# Changes to a minibinder against ParE

The target is the plasmid stabilization protein ParE from Caulobacteraceae.

Target sequence: MRRLEIARKARRDIDHLLWESQKLHGPRAAERYQRLISVAFSDLRSDPACPTSRPGEIGDLRLYALRVPARRLKGADRVSAPPHVVAYRFDDDRVMILRLLHEAMDLPDHLRLAASAEDGEA

Starting design: EEEEALKALLEAAKTGDEEVYENYLVLLNEDDDGNFFFLLGAPSDEDEDIYIYTTVKTSKEDALEINRFALRVLFRRRRRRLRR

Predicted structure:
Amino acid sequence: MRRLEIARKARRDIDHLLWESQKLHGPRAAERYQRLISVAFSDLRSDPACPTSRPGEIGDLRLYALRVPARRLKGADRVSAPPHVVAYRFDDDRVMILRLLHEAMDLPDHLRLAASAEDGEA
Amino acid sequence: EEEEALKALLEAAKTGDEEVYENYLVLLNEDDDGNFFFLLGAPSDEDEDIYIYTTVKTSKEDALEINRFALRVLFRRRRRRLRR
Repeated sequence: MRRLEIARKARRDIDHLLWESQKLHGPRAAERYQRLISVAFSDLRSDPACPTSRPGEIGDLRLYALRVPARRLKGADRVSAPPHVVAYRFDDDRVMILRLLHEAMDLPDHLRLAASAEDGEA
Repeated sequence: EEEEALKALLEAAKTGDEEVYENYLVLLNEDDDGNFFFLLGAPSDEDEDIYIYTTVKTSKEDALEINRFALRVLFRRRRRRLRR
């Protein structure tokens, strides 16, 4: 199973999503969303080229919608219609989580910025 | 290594030490059989802008305690930063 790496910006995306979920829907909603994110990352570690993910429009980036793993969470763990997409890359050794973005955002602009940051153009 | 990280997170939850949780991103997971484990992320030795995740199995009780405190730390820090 590939190593899981998460960019600092992706961590900030996760933190914001969980905070927003708790604020709007309470701490149990945040817990359910946290589990959903964990399941999504586990899916990508197991098969980052899975048919339920898709290529992004920029470089070698790929997109994995959280509604895909959400179908497996039932009952008290259910997350209804999650609107977020994981932007990531992978190679033979690792899966790199770059962003967690709302599908209504302008994904090409956000993904371009994420790709630039990883290139390390300091 | 994983056991030491888990113990540190449990100790921090008991003592209210939020700094320990700044070094980790904690994602609680449960497999299809109901077993609990964490994906624990810590900054890479080679690049502190990247978090490296490890799987650590734990009891349900410890998982829920760590997860509850991690969310509380996140909610407190987020609130502080937003409330200039």

All structures and shifts in binding described here come from prediction, not experiment.

## The binder's first strand and its surroundings

Round 1 made the change L25F, and predicted affinity stayed about level. Leu25, on the binder's first strand, lay against the target's Arg11 and Ile14. Phenylalanine kept those contacts and also reached Ile6. The site apparently had room for a larger hydrophobic group without rewarding it, and the starting design remained the parent.

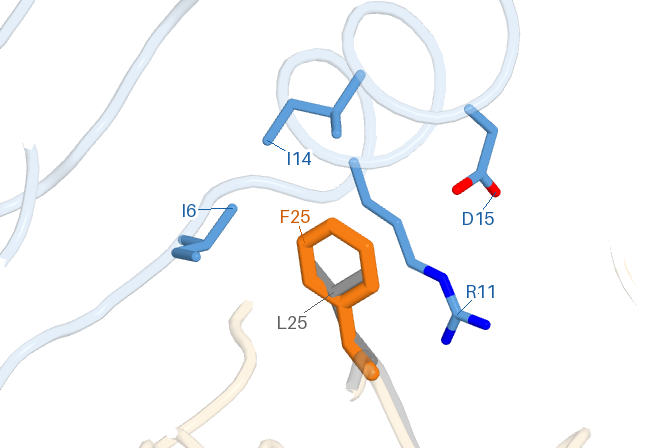
L25F beside the target's Ile6, Arg11, Ile14 and Asp15, with the old side chain in gray, the new one in orange and target residues in blue. Throughout, dashed lines are the polar contacts of just the one model drawn; the discussion ignores those that don't recur across predictions.

Round 2 combined Y21K, in the binder's second helix, with I50E, on its third strand. Predicted affinity decreased. Tyr21 had only grazed the target's Arg11, while Ile50 had rested on Glu5. The variant could not be placed reliably on the target, so its contacts are unknown. Each change would put a charge near a like charge, which may have hurt, but their effects cannot be separated. Neither was kept.

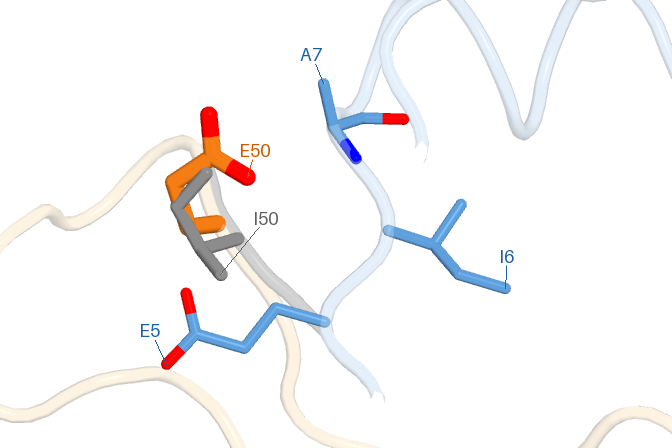
I50E near the target's Glu5, Ile6 and Ala7, with the variant overlaid on the parent's pose.

With L27Y in round 3, predicted affinity hardly moved. The binder's Leu27 had touched the target's Phe41, whereas tyrosine lay against Ile14 and Gln34. One set of contacts seems to have been traded for another of similar worth, and leucine stayed.

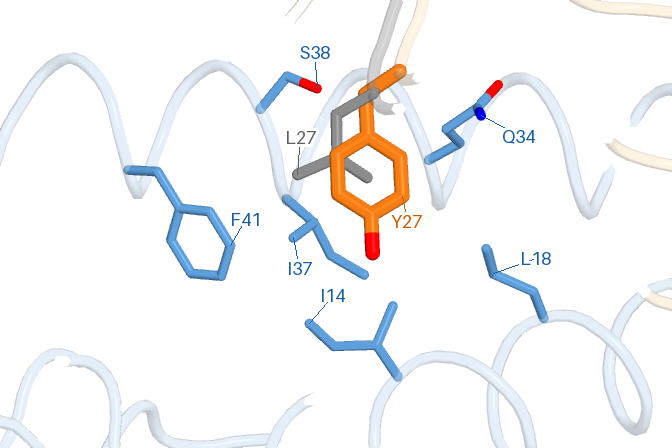
L27Y among the target's Ile14, Gln34, Ile37 and Phe41.

Round 4 tried L28F at the next position along the strand, with no appreciable shift in predicted affinity. Both side chains merely skimmed the target's Gln34, Arg35 and Ser38, so the ring found little to bury itself against. The binder's Tyr51 picked up a contact with the target's Arg8, but the parent was retained.

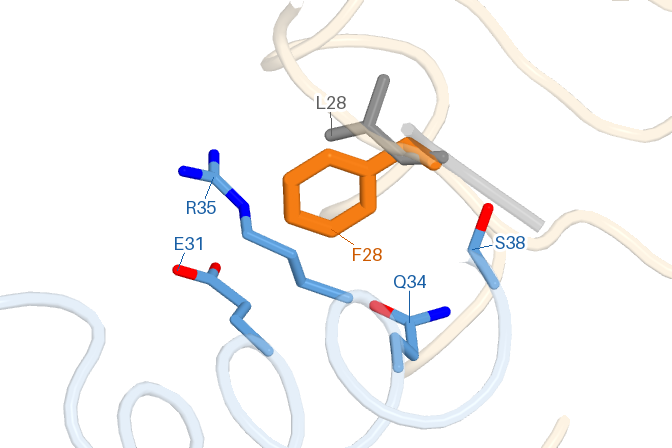
L28F near the target's Gln34, Arg35 and Ser38.

## The binder's third helix and third strand

Round 5 paired T54D, on the third strand, with L74I, in the third helix, and predicted affinity increased. At binder position 54, neither threonine nor aspartate held a lasting contact with the target. Ile74 covered the same target residues as the leucine had: Asp15, Leu18 and Trp19. Next door, the binder's Phe75 gained a backbone hydrogen bond to Trp19. The helix may have settled better, but the contacts do not show which change was responsible. Both entered the new parent.

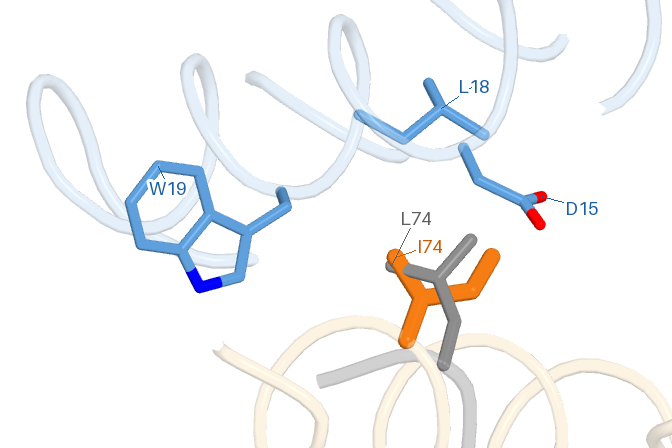
L74I against the target's Asp15, Leu18 and Trp19.

L71R followed in round 6 and decreased predicted affinity. The binder's Leu71 had nestled against the target's Glu31 and Gln34, and with arginine the complex had no dependable pose. Although the nearby glutamate might look like a salt-bridge partner, leucine probably supplied a compact nonpolar fit that a long, charged side chain could not. Leu71 was kept.

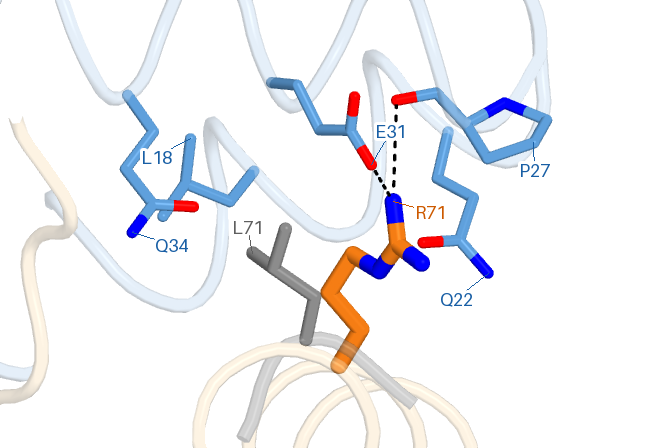
L71R near the target's Leu18, Gln22, Glu31 and Gln34.

In round 7, F75Y left predicted affinity essentially unchanged. The binder's Phe75 had made a backbone hydrogen bond to the target's Trp19 and leaned on Gln22. Tyrosine lay against Trp19 instead, and the binder's Leu71 gained contact with the target's Ala30. The added hydroxyl found no evident partner, and the change was set aside.

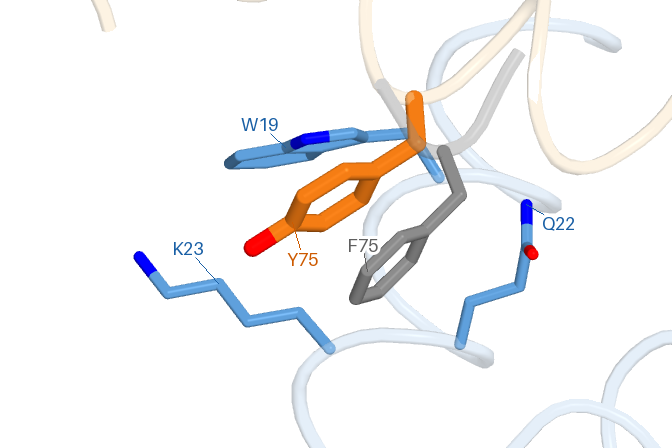
F75Y beside the target's Trp19, Gln22 and Lys23.

Round 8 introduced I50W, and predicted affinity held steady. Where the binder's Ile50 had touched the target's Glu5, tryptophan spread over Glu5, Ala7, Met96 and Leu98. The binder's Leu39 and Arg78 also gained contacts, with the target's Ser38 and His16 respectively. However, binder Asp49 lost its salt bridge to target Arg8, and binder Phe75 lost its hydrogen bond to target Trp19. Gains and losses may have cancelled, and the parent stood.

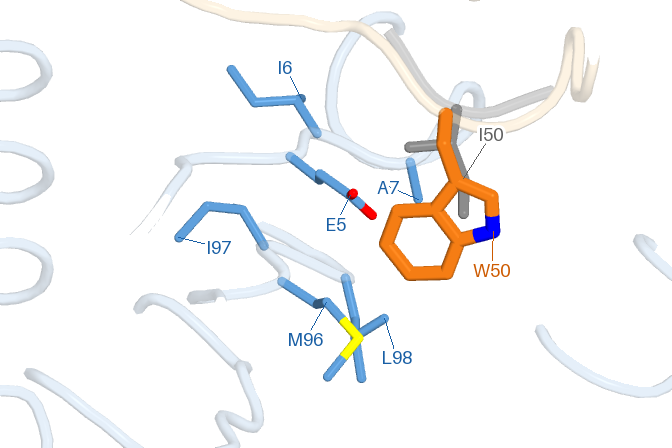
I50W beside the target's Glu5, Ala7, Met96 and Leu98.

Round 9 made the change Y53A, which brought a large increase in predicted affinity. In the parent, Tyr53 had touched the target's Leu4 and Ile6. Alanine kept both contacts and restored a hydrogen bond between the main chains of binder position 53 and target Leu4, present in the starting design but absent from the parent. Elsewhere, the binder's Leu39 reached Leu4, its Tyr51 hydrogen-bonded to the target's Arg8, and its Tyr21 made a backbone hydrogen bond to the target's Arg11, though the bond from Phe75 to Trp19 was lost.

The binder's third strand pairs here with a target strand, which demands a close approach of the backbones. Removing the ring probably relieved crowding and let the two sit more snugly. This variant became the parent.

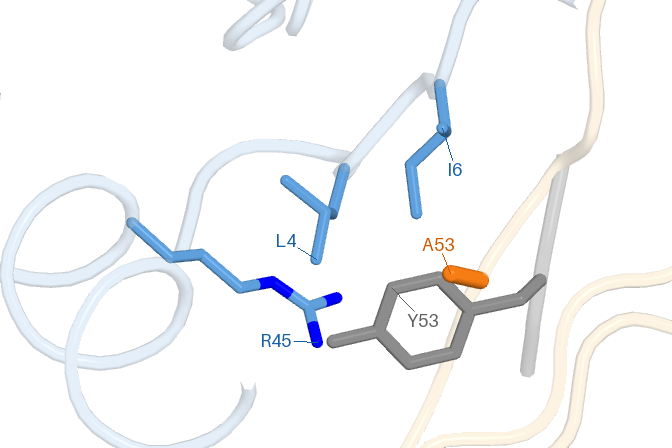
Y53A near the target's Leu4, Ile6 and Arg45.

Round 10 changed the same position with A53F, and predicted affinity decreased sharply. Phenylalanine lost the main-chain bond to the target's Leu4 and the contacts with Leu4 and Ile6, only brushing Arg45. The binder's Leu39 slipped from Leu4 to the target's Ser38, and its Tyr51 let go of the target's Arg8. Since both aromatic residues fared much worse than alanine, the trouble was probably ring bulk more than tyrosine's hydroxyl. Ala53 stayed.

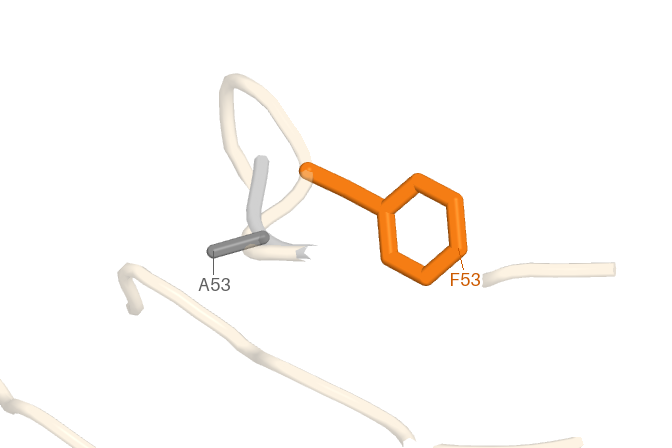
A53F with the parent overlaid on the variant's pose, where no target residue is near enough to be drawn.

## The face of the binder's sheet

In round 11, L39E decreased predicted affinity. Leu39, on the binder's second strand, had sat against the target's Leu4 and Phe41. Glutamate left both and touched only Ser38. A carboxylate is costly to strip of water and offers little to such a nonpolar patch, which likely accounts for the loss. The change was dropped.

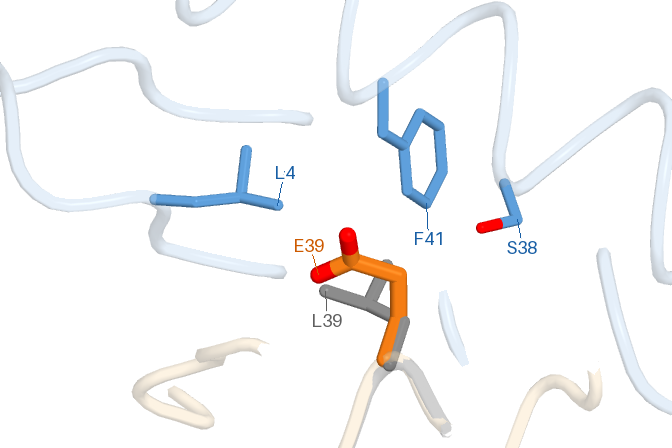
L39E beside the target's Leu4, Ser38 and Phe41.

Predicted affinity also decreased with L25A in round 12. The binder's Leu25 had filled the space by the target's Ile6, Arg11 and Ile14, while alanine scarcely reached the first two and missed Ile14. Nearby contacts rearranged, with new hydrogen bonds from binder Tyr21 to target Asp15 and from binder Glu22 to target Arg11, but these apparently did not compensate. Given that phenylalanine had been tolerated, this position seems to need hydrophobic bulk. Leucine was retained.

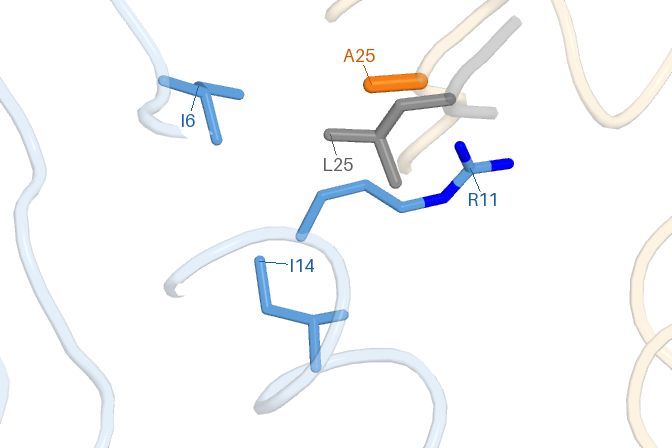
L25A facing the target's Ile6, Arg11 and Ile14.

Round 13 tested L39K, and the result was a decrease in predicted affinity. The binder's lysine kept contact with the target's Phe41, touched Ser38 and Ser42, and hydrogen-bonded to Ser42, but it gave up Leu4. Both charges had now lost Leu4 and fared worse than leucine, suggesting that covering this nonpolar patch mattered more than an added polar bond. The parent was unchanged.

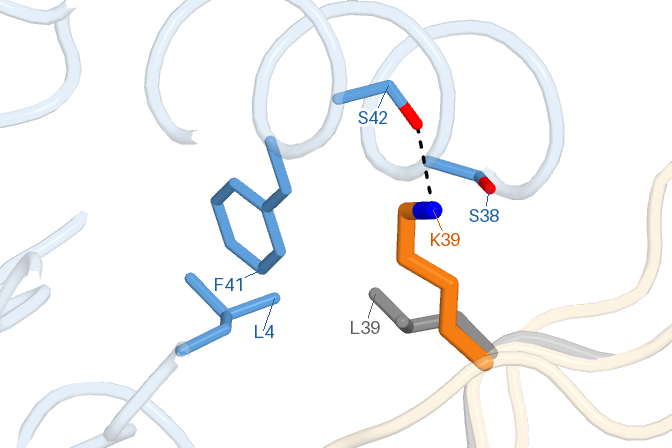
L39K among the target's Leu4, Ser38, Phe41 and Ser42.

Round 14 brought together L27F, on the first strand, and R78N, in the third helix. Predicted affinity decreased by a wide margin. The binder's Leu27 had by now been touching the target's Gln34, Ile37 and Phe41; phenylalanine kept Phe41 but exchanged the others for Ile14. The binder's Arg78 had lain along the target's Trp19, while the shorter asparagine made no persistent contact. Either loss could have mattered, and the neutral result for L27Y on an earlier parent does not settle which. Both changes were discarded.

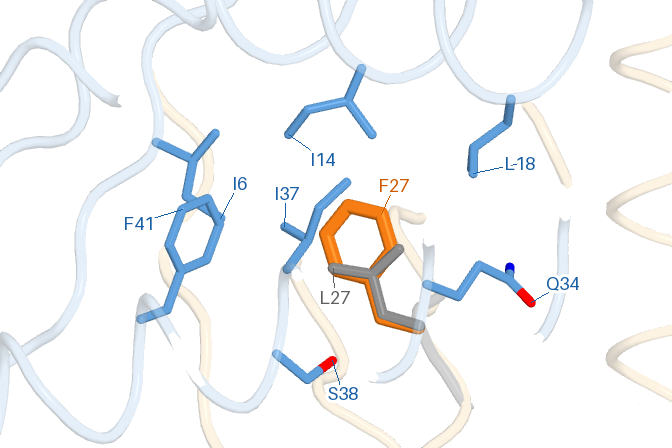
L27F among the target's Ile14, Gln34, Ile37 and Phe41.

## Around the target's Arg11, Trp19 and Gln34

Round 15 placed Y24W in the loop before the binder's first strand, and predicted affinity decreased. Tyrosine and tryptophan made the same backbone hydrogen bond to the target's Arg11, and the binder's Phe75 even gained contacts with the target's Pro27 and Ala30. These contacts do not explain the decrease. Tyr24 stayed.

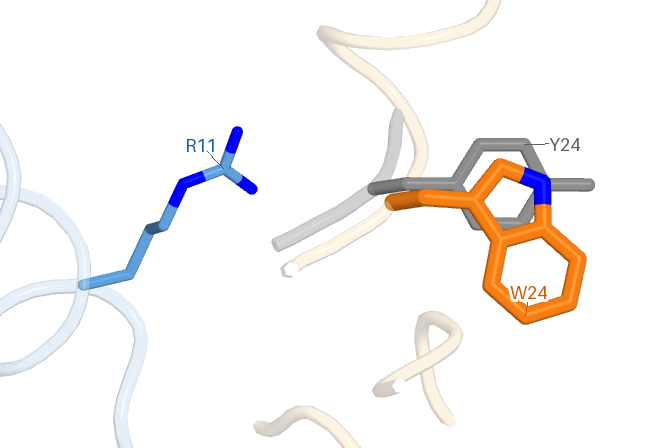
Y24W beside the target's Arg11.

R78Q, in round 16, increased predicted affinity. Glutamine lay against the target's Trp19 as the binder's arginine had, and the binder's Leu82 joined it there. Binder Glu22 gained a backbone hydrogen bond to target Arg11, and binder Asn29 came against target Arg35. On the other side of the balance, binder Glu30 lost its salt bridge to Arg35, and binder Tyr51 no longer rested on target Arg8.

Glutamine may have helped by removing a positive charge near an arginine-rich target helix while still reaching Trp19, which asparagine had not done in round 14. The change was carried into the parent.

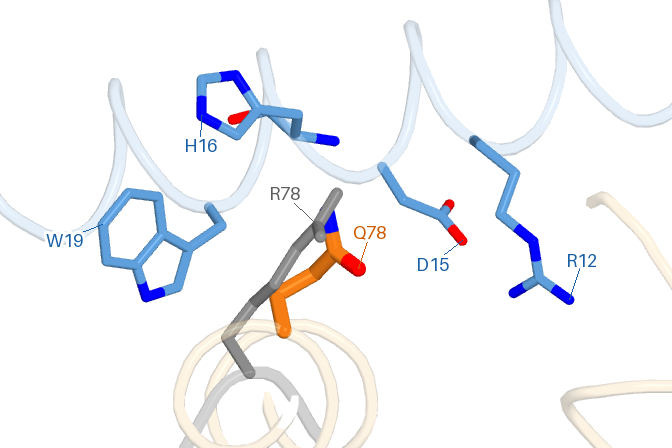
R78Q near the target's Arg12, Asp15, His16 and Trp19.

Round 17 tried Y51W, with little effect on predicted affinity. Both residues paired their main chain with the target's Ile6 and lay against Arg11. Tryptophan gave up tyrosine's hydrogen bond to Arg11 but added side-chain contact with Ile6. Meanwhile, the binder's Leu25 lost touch with Ile6 and its Tyr21 lost the bond to Arg11. The exchange seems to have been roughly even, and tyrosine remained.

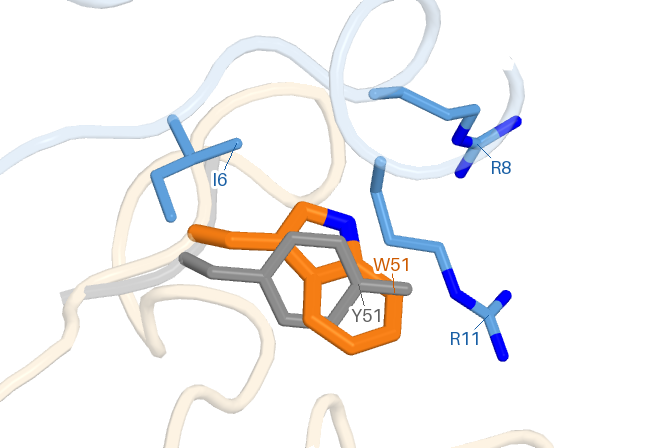
Y51W beside the target's Ile6, Arg8 and Arg11.

Round 18 made the change N67Q in the binder's third helix, and a large decrease in predicted affinity followed. Glutamine kept asparagine's hydrogen bond to the target's Gln34 and also touched Glu31. The losses lay on the binder's first strand: Leu25 parted from the target's Ile14, Asn29 from Arg35, and Leu27 from Ile37, shifting toward Ser38 and Phe41. Fitting an extra methylene into the same hydrogen bond may have displaced the sheet. Asn67 was kept.

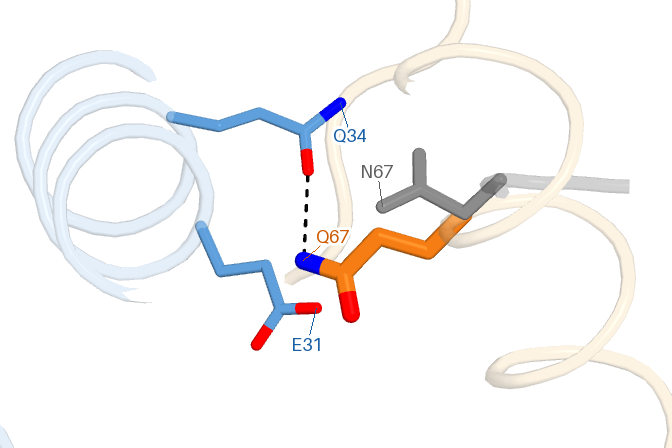
N67Q near the target's Glu31 and Gln34.

## What the target wants from a binder

The best design came from round 16 and carried T54D, L74I, Y53A and R78Q. Its predicted affinity was far higher than the starting design's, and its interface was modelled with confidence.

Final design: EEEEALKALLEAAKTGDEEVYENYLVLLNEDDDGNFFFLLGAPSDEDEDIYIADTVKTSKEDALEINRFALRVIFRRQRRRLRR

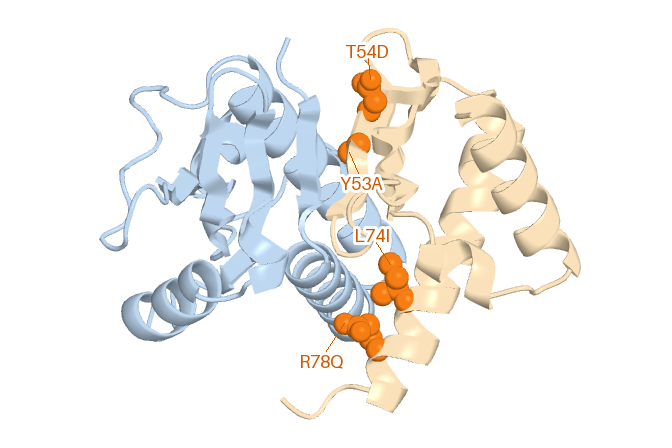
The whole final complex, with the target in pale blue, the binder in pale orange and side chains that differ from the start as orange spheres.

The predictions favored close strand pairing, with the main chains of binder residues 49, 51 and 53 bonded to the target's Arg8, Ile6 and Leu4. Position 53 did best with a small side chain, while position 51 accepted either tyrosine or tryptophan against the target's Arg11. The binder's Asp49 and Asp54 formed salt bridges with the target's Arg8 and Arg45 in the final model, though neither was changed alone.

Across the binder's sheet, the predictions favored hydrophobic side chains: leucine or phenylalanine at 25 for the target's Ile6, Arg11 and Ile14, and leucine at 39 for Leu4 and Phe41. Leu27 met the target's Gln34 and Ile37. In the binder's third helix, they favored the short amide of Asn67 for the target's Gln34, leucine at 71, and Ile74, an aromatic residue at 75 and neutral Gln78 around the target's Trp19.

The predictions argued against a ring at binder position 53, either charge at 39, arginine at 71, alanine at 25, tryptophan at 24 and a longer amide at 67. Larger aromatic side chains introduced singly at 25, 27, 28, 50 and 51 brought no clear predicted gain, even when they touched more of the target.